The target is a bacterial type II toxin-antitoxin system HigB family toxin: MRIISNRALVEFAQTHPQAQSVLQGWRQVIEKNSFANWAQLKKTFNSVDKVADLAVFDVGGNKYRIIAYIRFEKQILYIKAVLTHSEYDKGAWKS

The starting antibody Fv, numbered sequentially along each chain (H: heavy, L: light; target residues unprefixed): VH: EVKLVESGGGLVKPGGSLKLSCAASGFSVEFLDMSWIRQTPEKRLEWVATITGALTKTYYPDSVKGRFTISKDNARNTLYLQMSSLRSGDTALYYCTRESDRYGGPDVWGQGTTVTVSS VL: DVLMTQTPLSLPVSLGDQASISCRSSQSLVDVFGDQGLEWYLQKPGQSPKLLIYKGSDRASGVPDRFSGSGSGTDFTLKISRVEAEDLGVYYCFQGVQKPYTFGSGTKLEIK

In silico complex, binder last:
């Protein structure tokens, strides 16, 4: 599945060095696999939540959130936000 | 087909203002990093502004910061560059660009629109 | 700022020759994930730039395999194994690792 945009991950990892290995691990799993539907995605990412039409990934033992739109038919994942747990709880990513 | 079409360039006096537009088709401007890149008369390429898909953040180099504003209208699928306090050094061909889906730089470029700052 | 130095500024060739263009950065272009943040563009006469190479060595879609990128860190090379007429124009390297994002000054590939 292709990620748009890897820049969002790079920039978050530059300002949060402790997230680097976790975000790289998440990126590699997404890019090396295809996911036909939500059920297949959740099989790999057991803690992923569906909030409206968004996927919310819990990464790094609840430290970080990746908010994404997923087009399963196109195998594209659009990053809407990369957040700390605190930033996620504030809810500014909700629109 | 992915396509970008710039417009709004022209001749302007120093200290003047101009708003550039970029109509996008074949993708949504909401989800991708979009940038303005300019080419000077000396053929140098200079990054001017980025608006991100994620969290809709804006970034500028110091040379234009405070004078230029990048924005987008998701409903019209259009990118903008509001330029103010224009100087002769801002004379360039202005390209609208979409980020590479792999890493870093622009992948799709428009044809450009010319801005000339002259007294 | 990351300074991008291209050499040569002008490269006269005959068709069928190999061409080699160097790009050196003042700082490492390895990102936090270990990827090379170096891209190559070709601007043909009267056209907008087109992406050739990303991540230092990966060819963009539709780019012929006579184009190859190599190098790492601060030192990068673009090679064209057999120059064709359609390869003529100005080549730019670019870094998008650190703001401000910066381009090299360009290398004009032209016929002798």
């Amino acid at each position: 599945m292709r990620i748009i945009s890897n820049r969002a991950l790079v920039e978050f990892a530059q300002t949060h060095p402790q997230a680097q290995s976790v975000l790289q691990g998440w990126r590699q799993v997404i890019e090396k696999n295809s996911f036909a539907n939500w059920a297949q995605l959740k099989k790999t990412f057991n803690s992923v939540d569906k909030v409206a039409d968004l996927a919310v990934f819990d990464v790094g033992g609840n430290k970080y959130r990746i908010i994404a739109y997923i087009r399963f038919e196109k195998q594209i994942l659009y990053i809407k936000a990369v957040l700390t747990h605190s930033e996620y709880d504030k809810g500014a990513w909700k629109s | 087909e992915v396509k970008l079409v710039e417009s709004g360039g022209g001749l302007v006096k120093p200290g003047g203002s101009l708003k550039l537009s970029c109509a996008a088709s074949g993708f949504s401007v909401e989800f991708l990093d979009m940038s303005w890149i300019r080419q000077t008369p000396e053929k140098r390429l200079e990054w001017v502004a980025t608006i991100t898909g994620a969290l809709t953040k804006t970034y500028y180099p110091d040379s234009v910061k405070g004078r230029f504003t990048i924005s987008k209208d998701n409903a019209r699928n259009t990118l903008y560059l509001q330029m103010s306090s224009l100087r002769s050094g801002d004379t360039a061909l202005y390209y609208c660009t979409r980020e590479s889906d792999r890493y870093g730089g622009p992948d799709v470029w428009g044809q450009g629109t010319t801005v000339t700052v002259s007294s | 700022d990351v300074l991008m130095t291209q050499t040569p500024l002008s490269l006269p060739v005959s068709l069928g020759d190999q061409a080699s263009i160097s790009c050196r950065s003042s700082q490492s272009l390895v990102d936090v994930f270990g990827d090379q943040g170096l891209e190559w563009y070709l601007q043909k006469p009267g056209q907008s730039p087109k992406l050739l190479i990303y991540k230092g060595s990966d060819r963009a879609s539709g780019v012929p395999d006579r184009f190859s990128g190599s190098g790492s860190g601060t030192d990068f090379t673009l090679k064209i194994s057999r120059v064709e007429a359609e390869d003529l124009g100005v080549y730019y390297c670019f870094q998008g690792v650190q703001k401000p994002y910066t381009f090299g000054s360009g290398t004009k590939l032209e016929i002798k």

Every structure and binding effect here is predicted by computer rather than measured.

## H:F31

In CDR-H1, H:F31 rests against Y69, Y78 and K80. Does H:F31→G enhance predicted affinity? No, it is comparable, so the starting design remains the parent sequence. Glycine only grazes I4 and Y78, but new hydrogen bonds elsewhere may compensate.

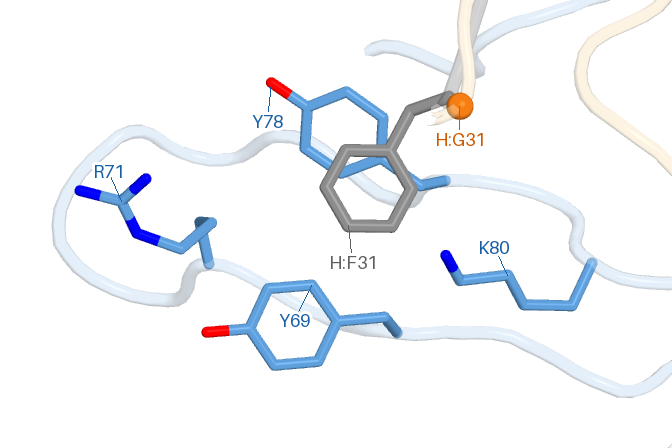
H:F31→G near Y69, Y78 and K80, with old side chains gray, new ones orange and target residues blue. These views use one predicted model apiece and draw its polar contacts as dashes; the text counts only contacts that most of the models share.

## H:A54, H:G105, L:F33, L:G96

H:A54 touches I79, H:G105 grazes R7, and L:G96 hydrogen-bonds to R7 through its backbone. L:F33 nestles among L9, V10, A13, Q20, L23, Q24 and R27. What effect has H:A54→Q + H:G105→R + L:F33→T + L:G96→E on predicted affinity? Strongly negative, with no reliable placement on the target. Lost aromatic packing may contribute, but no mutation is isolated.

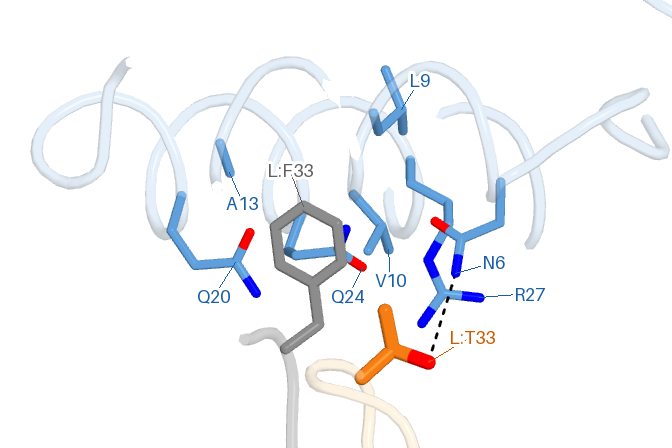
L:F33→T near L9, V10, A13 and Q24.

## H:D101

H:D101, in CDR-H3, forms a salt bridge with R2. What is the net effect of H:D101→R? A gain in predicted binding, making this the parent sequence. Arginine lies against R2 and I4, while H:D33 gains a hydrogen bond to S5 and H:Y59 one to E11. The added packing may outweigh the like charges.

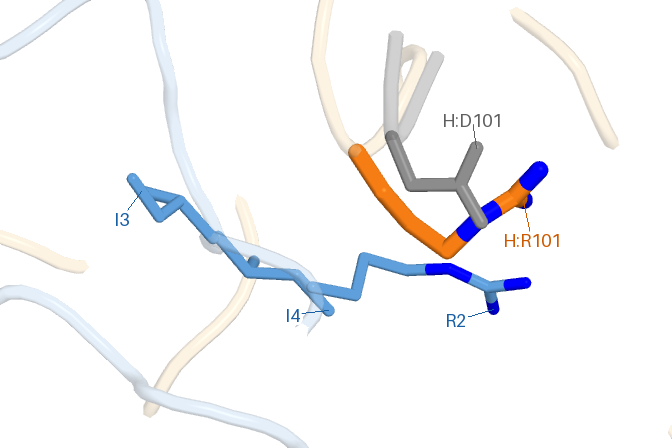
H:D101→R beside R2, I3 and I4.

## H:Y103

H:Y103 only brushes N6. Would you keep H:Y103→R or drop it? Either way; predicted binding hardly shifts, and the parent sequence stays. Arginine meets N6 and pairs with E31, but repulsion from R27 may cancel the benefit.

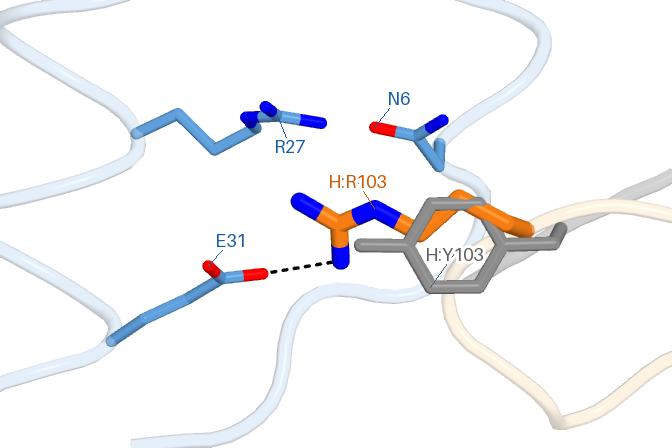
H:Y103→R near N6, R27 and E31.

## H:A54

In CDR-H2, H:A54 now lies against I79 and K80. How would binding shift with H:A54→V? It is predicted to weaken sharply, leaving no dependable bound arrangement. A branched side chain probably cannot fit so close to this strand.

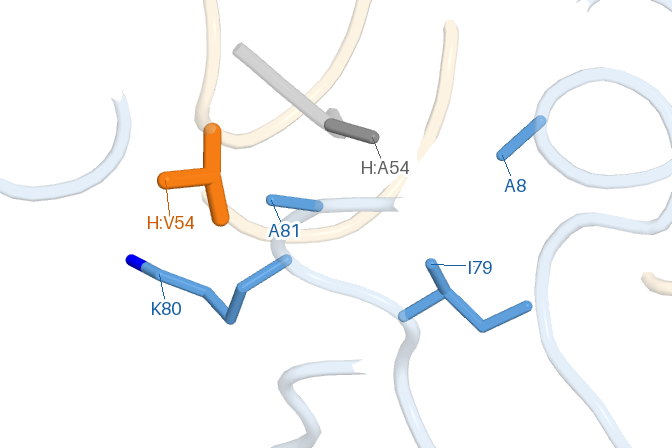
H:A54→V, overlaid on the earlier design's pose, near A8, I79 and K80.

## H:F31, H:Y59, H:E99, L:Y101

H:F31 contacts Y69 and Y78, H:Y59 hydrogen-bonds to E11, H:E99 pairs with R7, and L:Y101 hydrogen-bonds to R7. Does H:F31→Y + H:Y59→F + H:E99→I + L:Y101→L hold on more tightly? Seemingly not; its predicted grip loosens greatly, and its position is uncertain. Removing three polar partners of R7 and E11 together is a plausible cause.

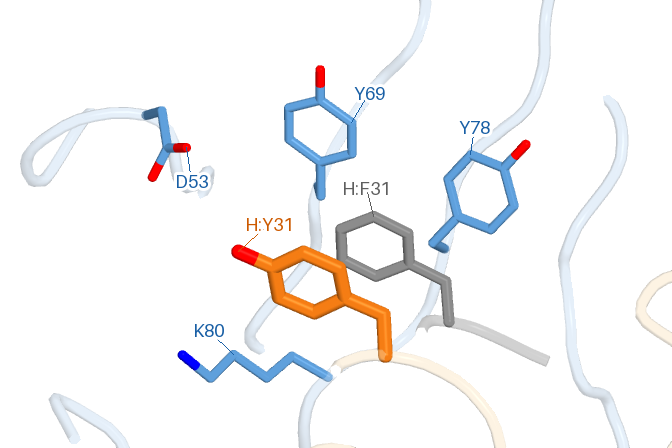
H:F31→Y near Y69, Y78 and K80.

## H:T50, H:L55, H:Y59, H:R101

H:T50 skims R7, while H:L55 touches A81 and W93 and hydrogen-bonds to K80, backbone to backbone. H:Y59 engages E11, and H:R101 meets R2 and I4. Does H:T50→S + H:L55→P + H:Y59→R + H:R101→Q enhance predicted affinity? No, it is greatly diminished.

Serine loses contact, glutamine hydrogen-bonds to R2, and arginine pairs with E11 but approaches R7. Proline, lacking an amide hydrogen, loses the backbone bond. Any of these could contribute.

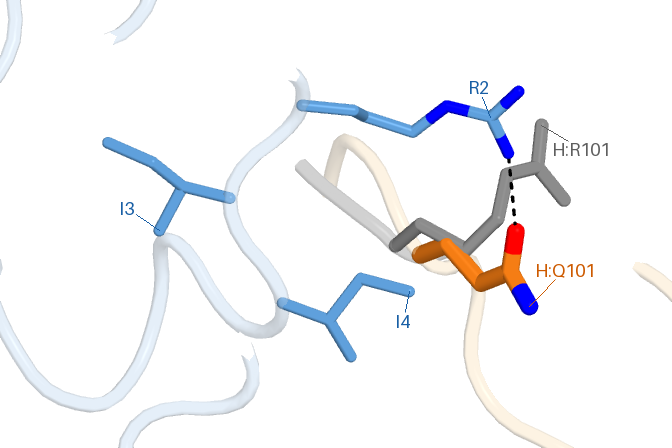
H:R101→Q beside R2, I3 and I4.

## H:E30

H:E30 has no lasting target contact in the parent sequence. Is the predicted effect of H:E30→D positive, negative or null? About null, so it is not carried forward. Aspartate bridges to K80, but solvent-exposed charge pairs often add little.

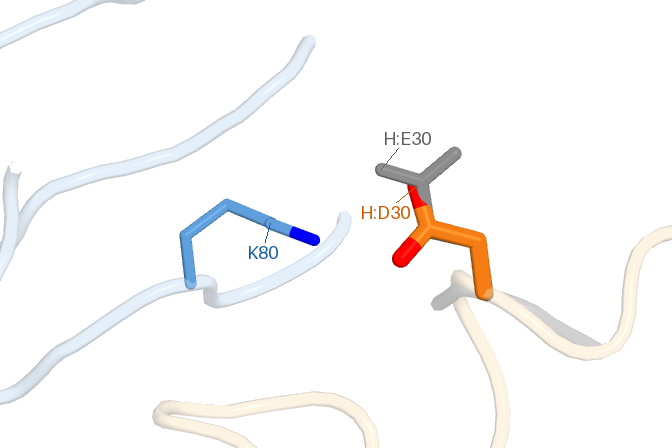
H:E30→D near K80.

## L:V32

In CDR-L1, L:V32 sits against V10 and Q14, with a backbone hydrogen bond to Q20. What does L:V32→R do to predicted binding? It brings a large net loss. Arginine reaches A13, Q14 and Q20 but leaves V10, and L:F33 loses its L23 contact and Q24 hydrogen bond. The longer side chain may unseat its neighbor.

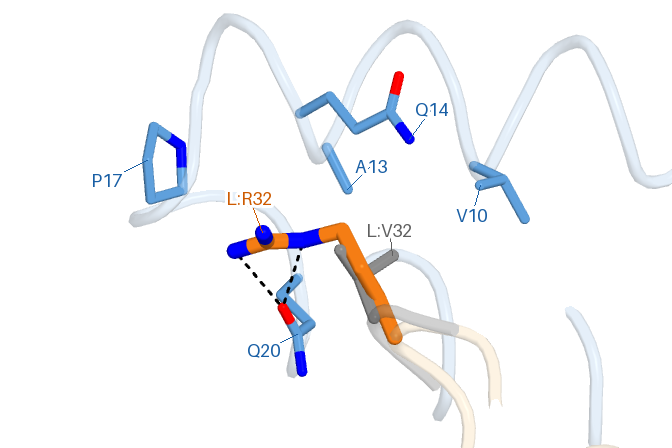
L:V32→R near V10, A13, Q14 and Q20.

## H:T50

H:T50 lies just within reach of R7. Would you keep H:T50→R? Drop it; predicted binding suffers. Arginine pairs with E11 but presses against the positive R7. The H:D33–R7 salt bridge and H:Y59–E11 contacts disappear, suggesting that it disrupts a better network.

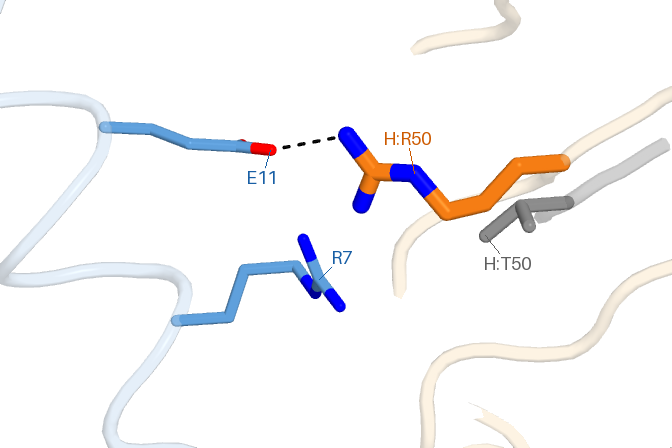
H:T50→R near R7 and E11.

## L:F33

L:F33 occupies the helical patch around L9, V10 and L23, its backbone hydrogen-bonded to Q24. How would binding shift with L:F33→R? It is expected to weaken drastically, and no trustworthy complex emerges. A positive charge probably suits neither these hydrophobic residues nor nearby R27.

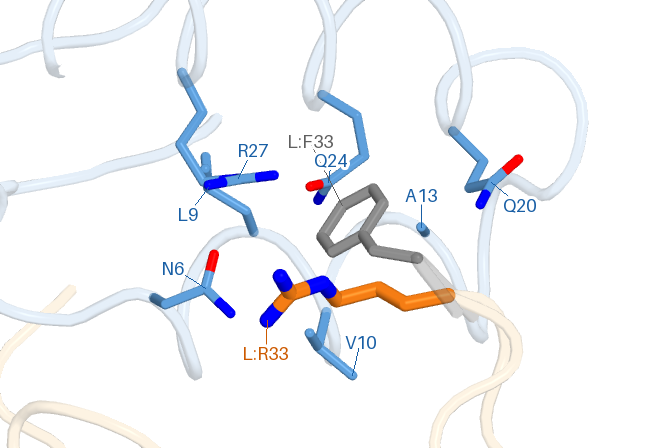
L:F33→R near L9, V10, Q24 and R27.

## H:E99, H:R101, H:G104, H:G105

Within CDR-H3, H:E99 pairs with R7, H:R101 meets R2 and I4, H:G104 brushes R7, and H:G105 has no regular partner. Does H:E99→D + H:R101→D + H:G104→P + H:G105→E hold on more tightly? Seemingly yes, by prediction, and it becomes the parent sequence.

H:D99 grazes R7 and H:P104 grazes R2. The restored H:D101 now touches S5 and hydrogen-bonds to the N6 backbone, while H:E105 pairs with R2. H:R102 also gains a hydrogen bond to N6, and H:Y103 leans on R2. A more acidic, possibly stiffer loop may suit these target arginines, though the credit cannot be divided.

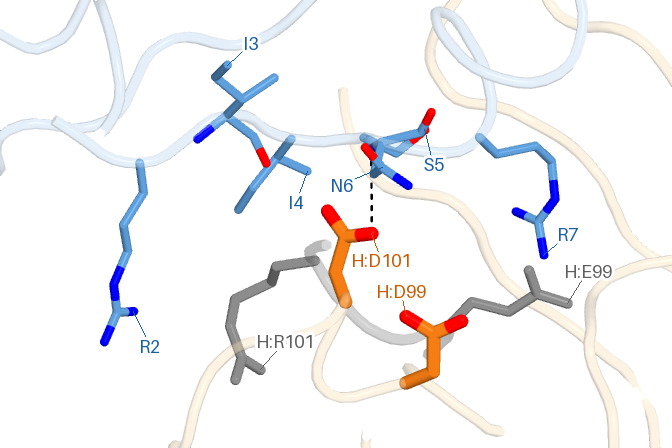
H:R101→D + H:E99→D near R2, S5, N6 and R7.

## L:F33 again

L:F33 still fills its patch, with R27 alongside. Does L:F33→E enhance predicted affinity? No, it is severely diminished, with no convincing binding position. Since both charges fare badly, the site probably needs the ring's hydrophobic bulk.

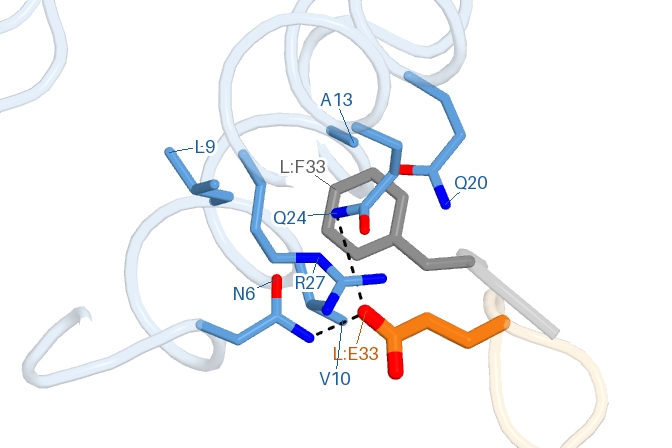
L:F33→E near L9, V10, Q24 and R27.

## H:L32

H:L32, in CDR-H1, touches I4. What effect has H:L32→Y on predicted affinity? A positive one, giving a new parent sequence. Tyrosine keeps I4 and adds packing and a hydrogen bond with Y78, probably because it reaches further across the strands. Elsewhere, H:Y103 gains contact with E31, while H:R102 loses its N6 hydrogen bond.

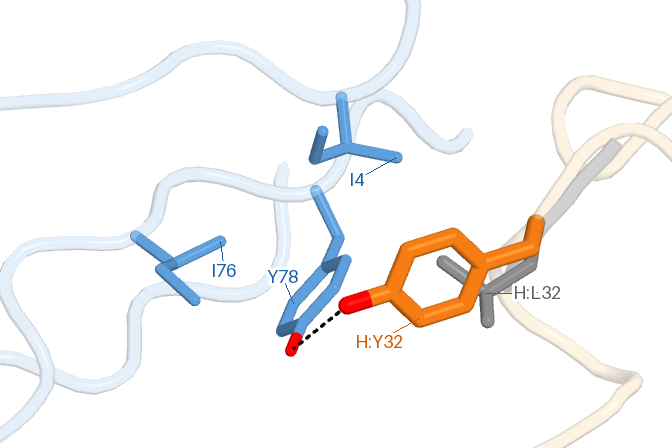
H:L32→Y near I4, I76 and Y78.

## H:V29, H:L55, H:R102, L:Y101

H:V29 has no steady partner, while H:L55 contacts K80, A81 and W93. H:R102 lies against N6 and R27 and pairs with E31, and L:Y101 hydrogen-bonds to R7. What is the net effect of H:V29→I + H:L55→G + H:R102→S + L:Y101→F? A large loss in predicted binding.

Isoleucine and serine make no lasting contacts, glycine keeps only the K80 backbone bond, and phenylalanine merely skims R7. These losses probably add up.

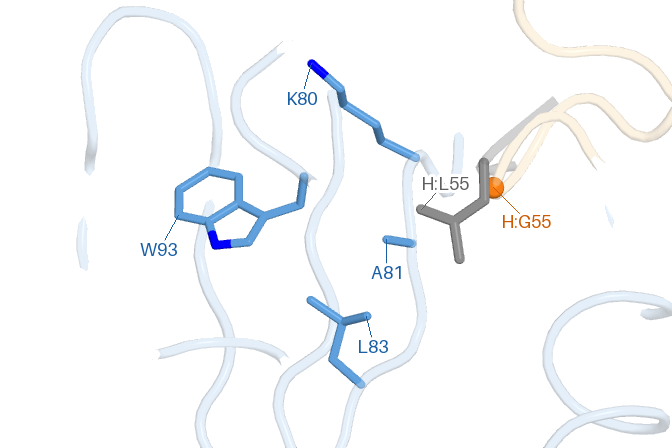
H:L55→G near K80, A81 and W93.

## What the predictions favor

The best design is the H:L32→Y variant, predicted to bind far better than the start. It also carries H:E99→D + H:G104→P + H:G105→E, with H:101 back at aspartate.

Its sequence: VH: EVKLVESGGGLVKPGGSLKLSCAASGFSVEFYDMSWIRQTPEKRLEWVATITGALTKTYYPDSVKGRFTISKDNARNTLYLQMSSLRSGDTALYYCTRDSDRYPEPDVWGQGTTVTVSS VL: DVLMTQTPLSLPVSLGDQASISCRSSQSLVDVFGDQGLEWYLQKPGQSPKLLIYKGSDRASGVPDRFSGSGSGTDFTLKISRVEAEDLGVYYCFQGVQKPYTFGSGTKLEIK

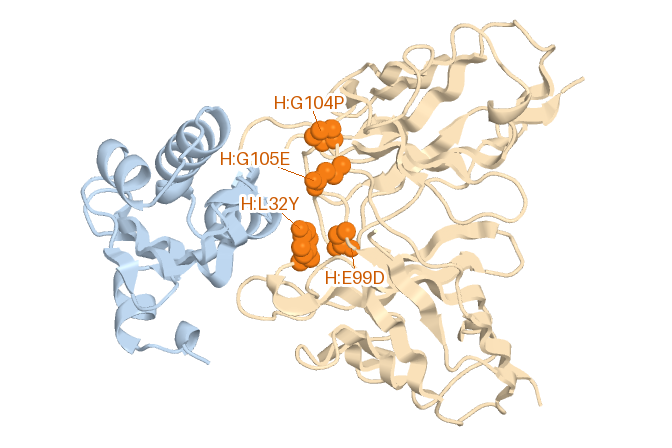
The final complex, with the target pale blue, the binder pale orange and side chains differing from the start as orange spheres.

On the helices, the predictions favor aromatic L:F33 in the L9, V10 and L23 patch, with compact L:V32 beside it. On the strands, they favor tyrosine at H:32 spanning I4 and Y78, and small H:A54 against I79 and K80.

The best design also meets R7 with H:D33, H:D99 and L:Y101, R2 with H:E105, E11 with H:Y59, and E31 with H:R102, while H:L55 holds the K80 backbone. These acids, hydrogen bonders and complementary charges look worth keeping, though none is tested alone.

Avoid charge at L:33, extra bulk at H:54, and arginine at L:32 or H:50. A new salt bridge alone need not improve predicted binding, especially when it displaces existing contacts.